# Fitting an antibody Fv to a helical patch on a BspA family protein

The surface covered by the binder was a mostly helical patch on a BspA family leucine-rich repeat surface protein from Acinetobacter baumannii. Two separate stretches of the chain formed it, together with part of a loop. Every structure and effect described here was computed, and none was confirmed by experiment.

Target sequence: NKPINDWDIRNVLSFRGFMQGATSFNQDLSTWPAKFNVNSDIADVSAAPNWSTENYDQYLNALWLDVGTTRQNEWATGTSPRTIYALAKRSAASQAAVSGLIGAGWTIVDGGLV

Starting Fv sequence: VH: QVQLQQSGAELVKPGASVKLSCKASGYDISLFNMYWVKQRPGQGLEWIGEIKPFIDETNFNEKFKSKATLTVDKSSSTAYMQLSSLTSEDSAVYYCTRQLRKDYWGQGTLVTVSA VL: DIQMTQSPASLSVSVGETVTITCRASENVGKLLAWYQQKQGKSPQLLVYAASKLEDGVPSRFSGSGSGTQYSLKINSLQSEDFGSYYCQHSSKDSMTFGGGTKLEIK

Structure prediction before any mutation:
Amino acid sequence: NKPINDWDIRNVLSFRGFMQGATSFNQDLSTWPAKFNVNSDIADVSAAPNWSTENYDQYLNALWLDVGTTRQNEWATGTSPRTIYALAKRSAASQAAVSGLIGAGWTIVDGGLV
Amino acid sequence: QVQLQQSGAELVKPGASVKLSCKASGYDISLFNMYWVKQRPGQGLEWIGEIKPFIDETNFNEKFKSKATLTVDKSSSTAYMQLSSLTSEDSAVYYCTRQLRKDYWGQGTLVTVSA
Amino acid sequence: DIQMTQSPASLSVSVGETVTITCRASENVGKLLAWYQQKQGKSPQLLVYAASKLEDGVPSRFSGSGSGTQYSLKINSLQSEDFGSYYCQHSSKDSMTFGGGTKLEIK
């Protein structure tokens, strides 16, 4: 579980398998959505099996901020799947963001609400 | 299903102000950006500005920065645009629109500025 | 400010013909370019977004292309319901500018 929140990920085009076996990972990635390449496959970024509800909530909220407001038009040009895979559960704190993402055509498969 | 229902036509005098409404249904107005567009009779489309309710920010075409004010009332699910110091150049149809995943447009509100 | 130059301003064509409308941006808009159709007295309707992606429900005779500063809308085998006005719009750099429009009329 090493700090990775400040990595430069703007050129990464696929995170497939990124969290495979990452049973110790529990970091705040809320700085990452603004850095995603809109053509990147990001589904597995959220797939850490023991990610906390708080960190997953913060990630979802940051993702909706980017997708729904700051880079809304840029995401429309992207070609990657609009999918979130997570094992973590989320709380009411991210419910608005999840509603926004689903309304924008994203598919979210996760552990559900706590 | 998403709908944007705009307020009815306005006949106003020069120098007055008018407040146009755009009621959103079928989605949460607080989550999505809303845009306003002007179209004078027989002319093209002109962007006025946008409101980003999720972060409480607005962004304007410089031409309209002193003319238009944009707000959202989240409890009534209604966006508003106020136009001030009206002149004949403000006579137009005004549209609200939400442009994410699918475009949704209001039906337009005709504003006529007449002495 | 990004300027959008749309041409032609008007076009008189017959049903069955193929039409191309162009937009030139004063700077690179990164495929943040949309095409709208507007019928007399109606709200605009999206045809193409992200330069080349067709909106759901739009007939396949419409297609968009281009990158950088040059973009085109092509209408193959024009139908009677295709007459009206067409606009390009960029959405780059937190601004939106429409082209001047193209009125497509029956010859």
């Amino acid at each position: 579980n090493k700090p990775i929140n400040d990595w430069d990920i703007r050129n990464v085009l696929s995170f497939r398998g990124f969290m495979q076996g990452a049973t110790s990972f529990n970091q705040d990635l809320s700085t990452w959505p603004a850095k995603f390449n809109v053509n990147s496959d990001i589904a597995d970024v959220s797939a850490a099996p023991n990610w906390s509800t708080e960190n997953y909530d913060q990630y979802l909220n940051a993702l909706w901020l980017d997708v729904g407001t700051t880079r809304q038009n840029e995401w429309a040009t992207g070609t990657s799947p609009r999918t979130i895979y997570a094992l973590a559960k989320r709380s009411a704190a991210s419910q608005a963001a999840v509603s926004g993402l689903i309304g924008a055509g994203w598919t979210i498969v996760d552990g559900g609400l706590v | 299903q998403v709908q944007l229902q705009q307020s009815g036509a306005e006949l106003v005098k020069p120098g007055a102000s008018v407040k146009l409404s755009c009621k959103a249904s079928g989605y949460d107005i607080s989550l999505f950006n809303m845009y306003w567009v002007k179209q004078r009779p027989g002319q093209g489309l002109e962007w006025i500005g946008e409101i980003k309710p999720f972060i409480d920010e607005t962004n304007f075409n410089e031409k309209f920065k002193s003319k238009a004010t944009l707000t959202v009332d989240k409890s009534s699910s209604t966006a508003y645009m106020q136009l001030s110091s009206l002149t004949s150049e403000d006579s137009a149809v005004y549209y609200c629109t939400r442009q994410l995943r699918k475009d949704y447009w209001g039906q337009g509100t005709l504003v006529t500025v007449s002495a | 400010d990004i300027q959008m130059t749309q041409s032609p301003a008007s076009l008189s064509v017959s049903v069955g013909e193929t039409v191309t409308i162009t937009c030139r941006a004063s700077e690179n808009v990164g495929k943040l370019l949309a095409w709208y159709q507007q019928k007399q007295g109606k709200s605009p309707q999206l045809l193409v977004y992200a330069a080349s992606k067709l909106e759901d429900g739009v007939p396949s005779r419409f297609s968009g292309s281009g990158s950088g500063t040059q973009y085109s809308l092509k209408i193959n085998s024009l139908q009677s319901e295709d007459f009206g006005s067409y606009y390009c719009q960029h959405s780059s750099k937190d601004s939106m500018t429409f082209g001047g429009g193209t009125k497509l009329e029956i010859k």

Residues are numbered sequentially along each chain. Each step mutated the parent sequence, meaning the best design up to that point.

## Step 1: heavy-chain F54→V + light-chain A50→Q

In this variant, predicted recognition of the target was poorer. The mutations replaced an aromatic ring in CDR-H2 with a small branched group and added an amide to CDR-L2. Neither the starting Fv nor the variant could be placed reliably on the target, so no contacts explained the difference. Both mutations were discarded.

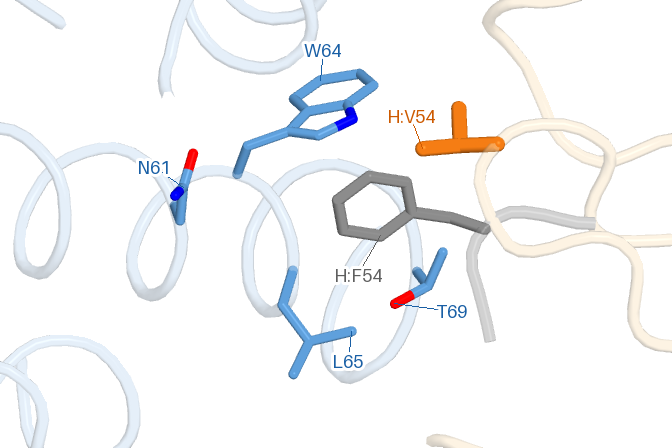
Heavy-chain F54→V is shown with the old side chain gray, the new one orange, and target N61, W64, L65 and T69 blue. In every panel, a dashed line is a polar contact in that particular model; the discussion ignores those that don't recur across predictions.

## Step 2: heavy-chain L31→F + R101→Y

Relative to the parent sequence, computed affinity decreased. CDR-H1 and CDR-H3 each acquired an aromatic ring, and the latter lost a positive charge. The binding geometry remained uncertain, leaving the cause unknown, and the pair was dropped.

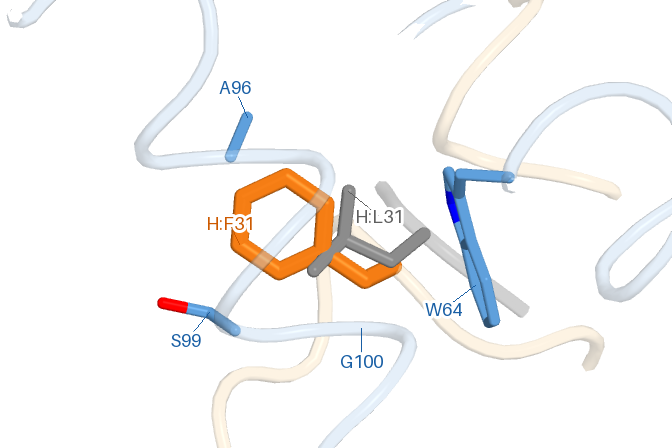
Heavy-chain L31→F is shown with target W64, A96, S99 and G100.

## Step 3: heavy-chain F32→L + L100→E

These mutations seemed to hurt predicted binding. One removed a ring from CDR-H1, and the other put an acid at a hydrophobic position in CDR-H3. Again there was no dependable complex to interpret, and the starting Fv remained the parent sequence.

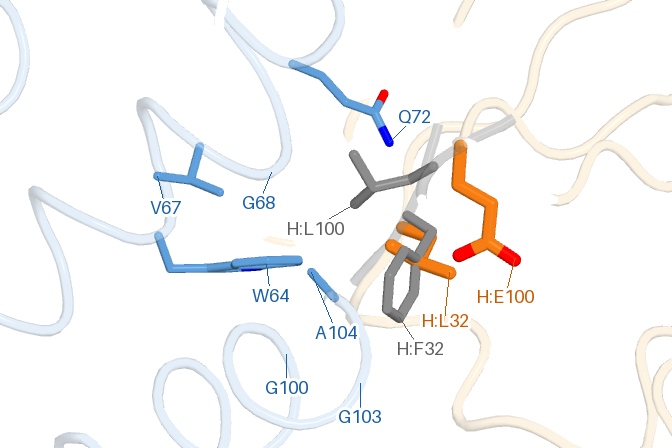
Heavy-chain F32→L + L100→E is shown with target W64, G68, Q72, G100 and A104.

## Step 4: light-chain L32→K + S95→H

This pair was predicted to make the Fv bind better, and a well-defined complex emerged. In CDR-L1, K32 lay against target N73 and formed a salt bridge with target E74. In CDR-L3, H95 made no consistent contact. The charge pairing was the likelier source of the gain, although the mutations were not separated. Both were carried forward.

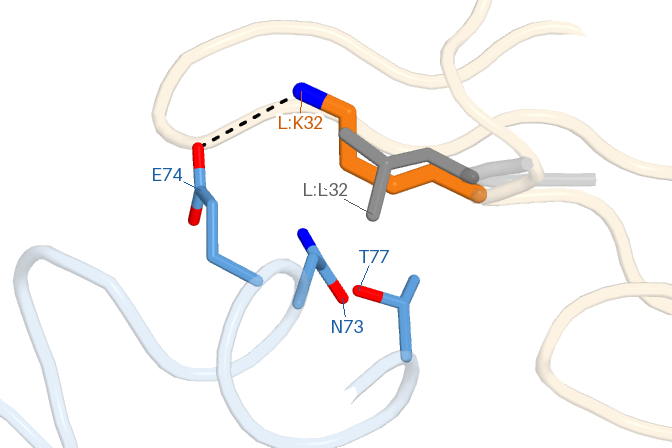
Light-chain L32→K is shown with target N73, E74 and T77.

## Step 5: heavy-chain F32→L + light-chain K31→R

Modelled affinity turned out much lower. In the parent sequence, heavy-chain F32 rested on target W64, G100 and G103, whereas light-chain K31, in CDR-L1, only grazed target T77. The variant had no reliable placement and was rejected. Glycines leave a helix backbone open to a flat ring, so losing the phenylalanine was the more plausible cause.

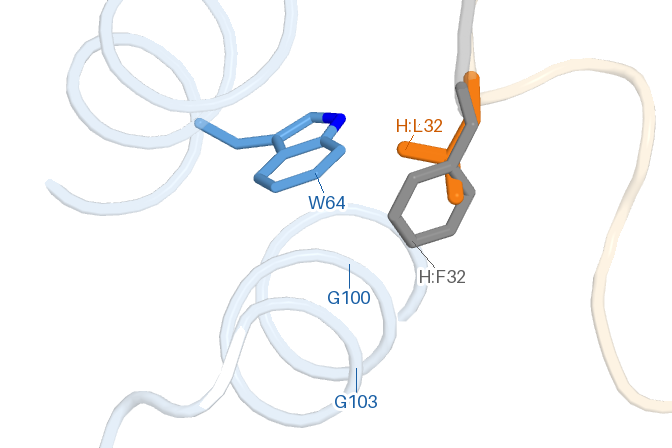
Heavy-chain F32→L is overlaid on the parent's pose, with target W64, G100 and G103.

## Step 6: heavy-chain F54→L

This mutation registered as a predicted affinity gain. In CDR-H2, F54 had touched target W64, L65 and T69, while L54 touched only L65. However, heavy-chain N33, K52 and I55 all gained packing against target T69, even as heavy-chain F32 lost target G100. Leucine may have let its neighbors settle closer while preserving a hydrophobic contact. It entered the parent sequence.

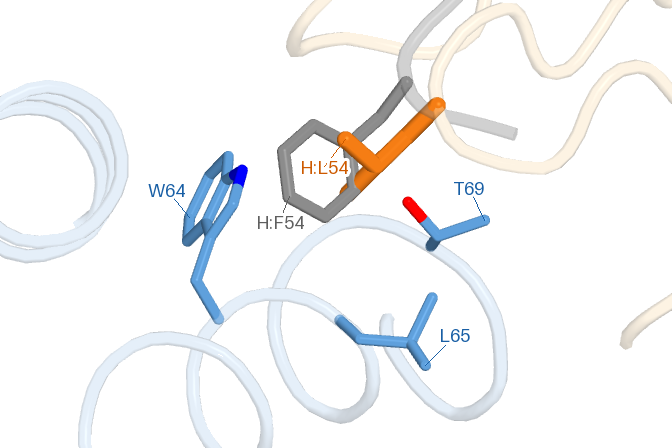
Heavy-chain F54→L is shown with target W64, L65 and T69.

## Step 7: heavy-chain F32→L

With this mutation alone, predicted recognition was far poorer. The CDR-H1 ring had lain against target W64, and without it the Fv no longer adopted a clear position. Leucine is also hydrophobic, so the site appeared to need the size or flat face of phenylalanine. F32 was retained.

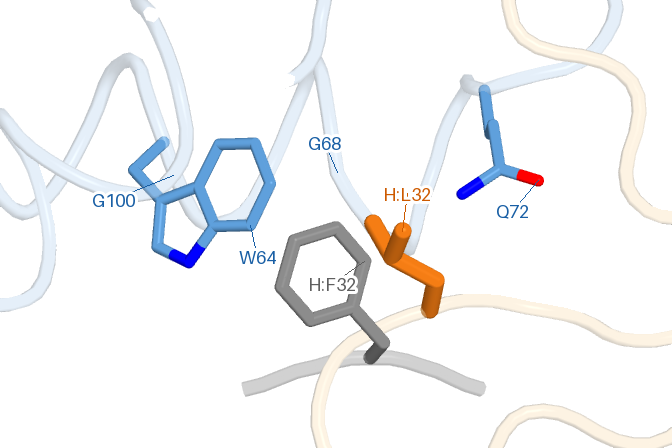
Heavy-chain F32→L is shown with target W64, G68, Q72 and G100.

## Step 8: heavy-chain L54→M + light-chain K32→S

Computed affinity fell sharply below that of the parent sequence. Heavy-chain L54 had contacted target L65, and light-chain K32 had lain along target N73 and E74, pairing with the acid. Serine could not supply that salt bridge, which may explain the loss, but the variant's geometry was too uncertain to clear the methionine. Neither was kept.

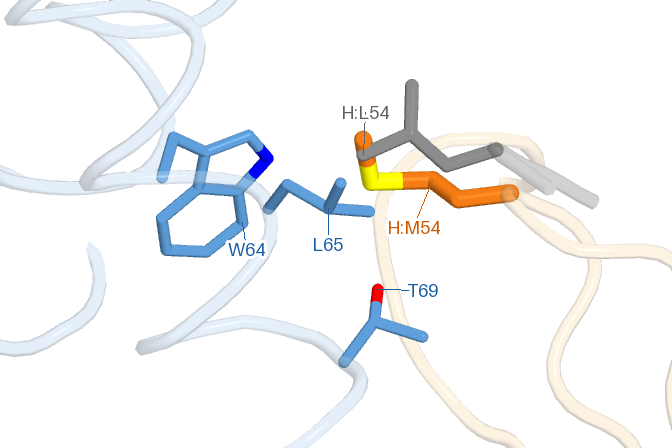
Heavy-chain L54→M is shown with target W64, L65 and T69.

## Step 9: heavy-chain L31→F + Y35→N

These CDR-H1 mutations appeared to hurt modelled binding severely. F31 preserved the leucine's backbone hydrogen bond to target W64 and its packing against target A96. Y35 had only brushed target Q72, and N35 made no lasting contact.

Elsewhere, heavy-chain F32 regained target G100, but heavy-chain N33 lost its packing against target T69, and light-chain K53 lost a hydrogen bond to the target G78 backbone. These modest shifts did not readily explain so large a loss. The pair was discarded.

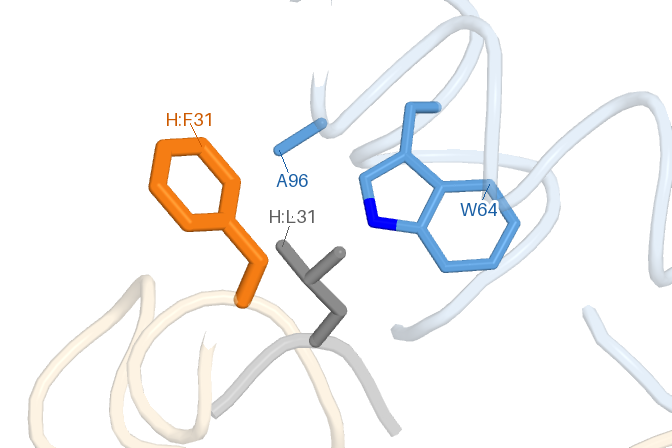
Heavy-chain L31→F is shown with target W64 and A96.

## Step 10: heavy-chain Y35→T + L54→Y

The Fv was predicted to bind much worse with this pair. Y54 reached target W64, L65 and T69, as phenylalanine once had, while T35 lost the light touch on target Q72. Heavy-chain F32 and light-chain S91 gained packing, but heavy-chain N33 and R101 lost theirs against target T69 and A104, respectively. Light-chain K53 also lost a hydrogen bond to the target A76 backbone.

Together with the preceding step, this suggested that Y35 might support the surrounding loops, though the ring at position 54 could also have been costly. The parent sequence stood.

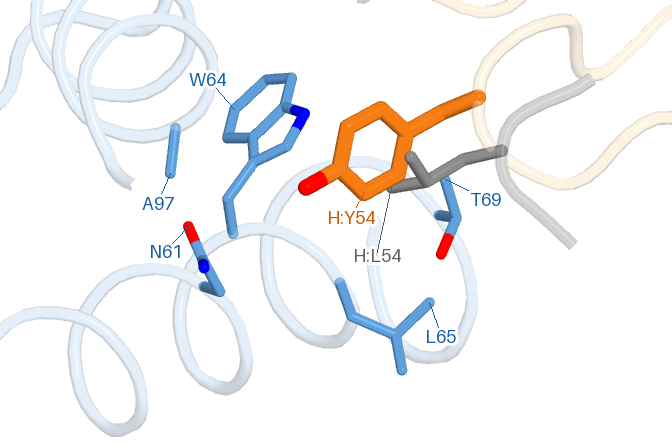
Heavy-chain L54→Y is shown with target N61, W64, L65, T69 and A97.

## Step 11: heavy-chain L100→Y + D103→R

Predicted affinity turned out much higher after these CDR-H3 mutations. Y100 kept the leucine's contacts with target W64, Q72 and A104, and added both packing and a hydrogen bond at the target G68 backbone. R103 skimmed target A76 and T77, whereas D103 had made no stable contact.

Heavy-chain F32 also gained target G100 and G103, and heavy-chain R98 bonded to the backbone of that G103. Some packing by heavy-chain N33 and R101 and light-chain A50 was lost. Tyrosine plausibly suited a hydrophobic site with exposed backbone, but its share could not be separated from the charge reversal. Both mutations were carried forward.

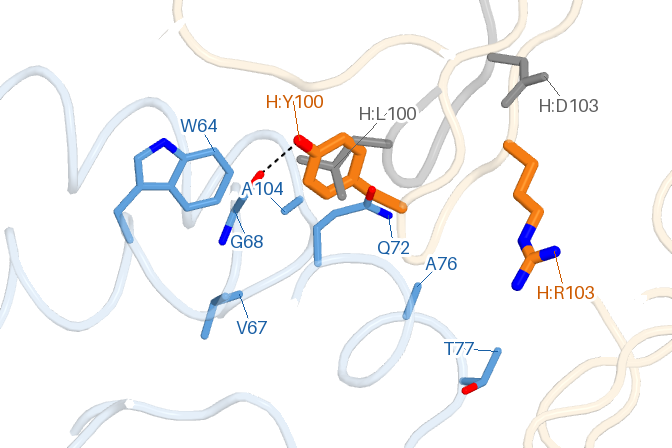
Heavy-chain L100→Y + D103→R is shown with target W64, G68, Q72, A76, T77 and A104.

## Step 12: heavy-chain L31→N + light-chain S91→D

This pair registered as a large predicted affinity loss. Heavy-chain L31 had contacted target A96 and bonded through its backbone to target W64, while light-chain S91, in CDR-L3, had rested against target N73. The variant could not be positioned reliably and was dropped. A polar group at a hydrophobic contact, or a partly buried acid, could have been responsible.

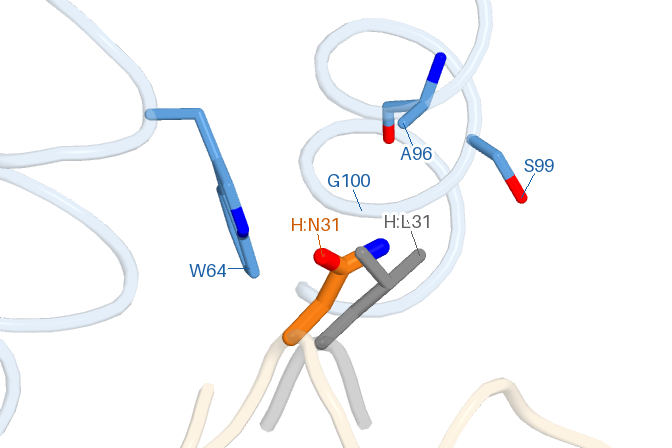
Heavy-chain L31→N is overlaid on the parent's pose, with target W64, A96, S99 and G100.

## Step 13: heavy-chain N33→L + light-chain K93→P

In this variant, modelled recognition was far poorer, and no clear complex formed. Heavy-chain N33, in CDR-H1, had hydrogen-bonded to target Q72 and the T69 backbone. Light-chain K93, in CDR-L3, had touched target T70 and bonded through its own backbone to target N73 and E74. Leucine lacks a polar side chain, and proline restricts the backbone and removes its amide hydrogen, so either could have disrupted these bonds. Both were rejected.

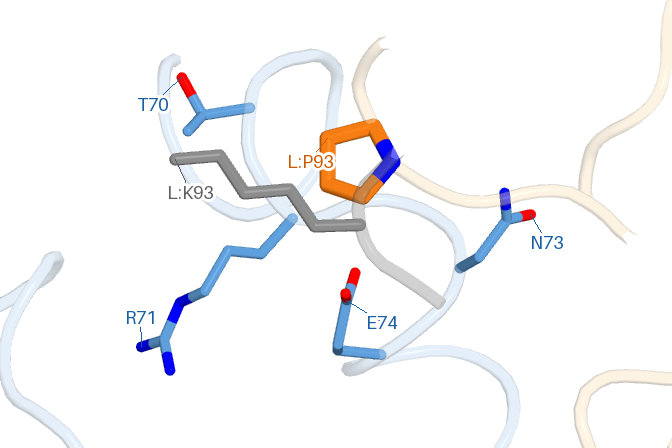
Light-chain K93→P is shown with target T70, R71, N73 and E74.

## Step 14: heavy-chain N33→L + light-chain K32→N

Against the parent sequence, expected affinity decreased greatly. Heavy-chain L33 still touched target T69 and Q72, but without hydrogen bonds. Light-chain N32 gave up the salt bridge to target E74 and only grazed N73 and T77.

Heavy-chain L31 gained target S99 but lost its bond to W64, and heavy-chain R101 found the target backbone at A76 and G78. The new contacts apparently could not replace the lost polar ones, and the parent sequence was retained.

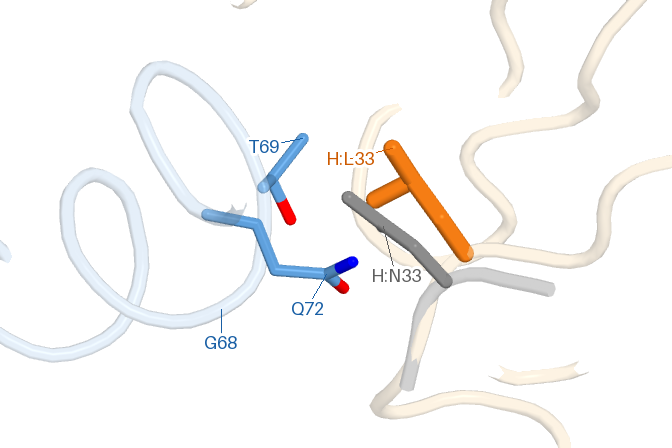
Heavy-chain N33→L is shown with target G68, T69 and Q72.

## Step 15: heavy-chain K52→H + light-chain S92→K

These mutations seemed to hurt predicted binding badly. Heavy-chain K52, in CDR-H2, had leaned on target T69, and the backbone of light-chain S92, in CDR-L3, had bonded to target N73. A rigid ring or a longer charged side chain may have fitted poorly, but the variant's uncertain placement left this unresolved. Neither was kept.

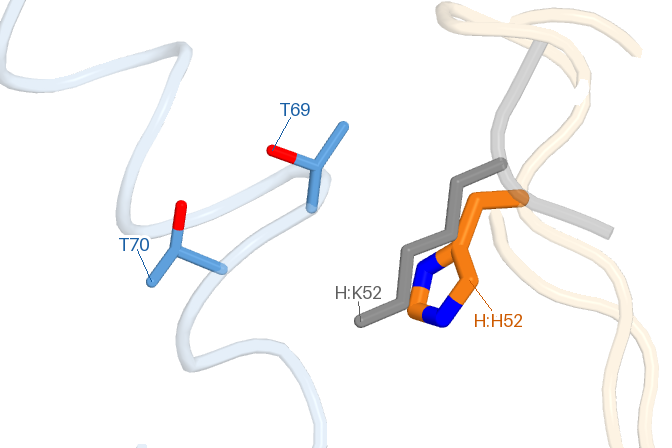
Heavy-chain K52→H is shown with target T69 and T70.

## The resulting design

The best design came from step 11 and was predicted to bind far better than the starting Fv, with a well-defined interface. It carried heavy-chain F54→L + L100→Y + D103→R and light-chain L32→K + S95→H.

Final Fv sequence: VH: QVQLQQSGAELVKPGASVKLSCKASGYDISLFNMYWVKQRPGQGLEWIGEIKPLIDETNFNEKFKSKATLTVDKSSSTAYMQLSSLTSEDSAVYYCTRQYRKRYWGQGTLVTVSA VL: DIQMTQSPASLSVSVGETVTITCRASENVGKKLAWYQQKQGKSPQLLVYAASKLEDGVPSRFSGSGSGTQYSLKINSLQSEDFGSYYCQHSSKDHMTFGGGTKLEIK

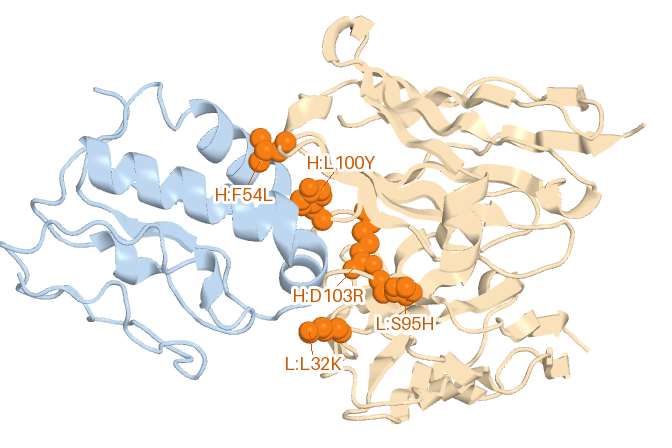
The whole final complex is shown with the target pale blue, the binder pale orange, and side chains differing from the start as orange spheres.

## What this target wants from a binder

The predictions favored aromatic side chains at heavy-chain positions 32 and 100, covering target W64 and the nearby helical glycines. Around them, they favored leucine at heavy-chain positions 31 and 54, facing target A96 and L65. Polar contacts completed the interface: heavy-chain N33 and Y35 bonded to target Q72, light-chain K32 paired with target E74, and the backbone of light-chain S92 and K93 engaged target N73 and E74.

Single mutations argued against leucine at heavy-chain position 32 and phenylalanine at position 54. Paired mutations cautioned, less conclusively, against shrinking heavy-chain Y35, making heavy-chain N33 hydrophobic, neutralizing light-chain K32, or altering light-chain positions 91 to 93.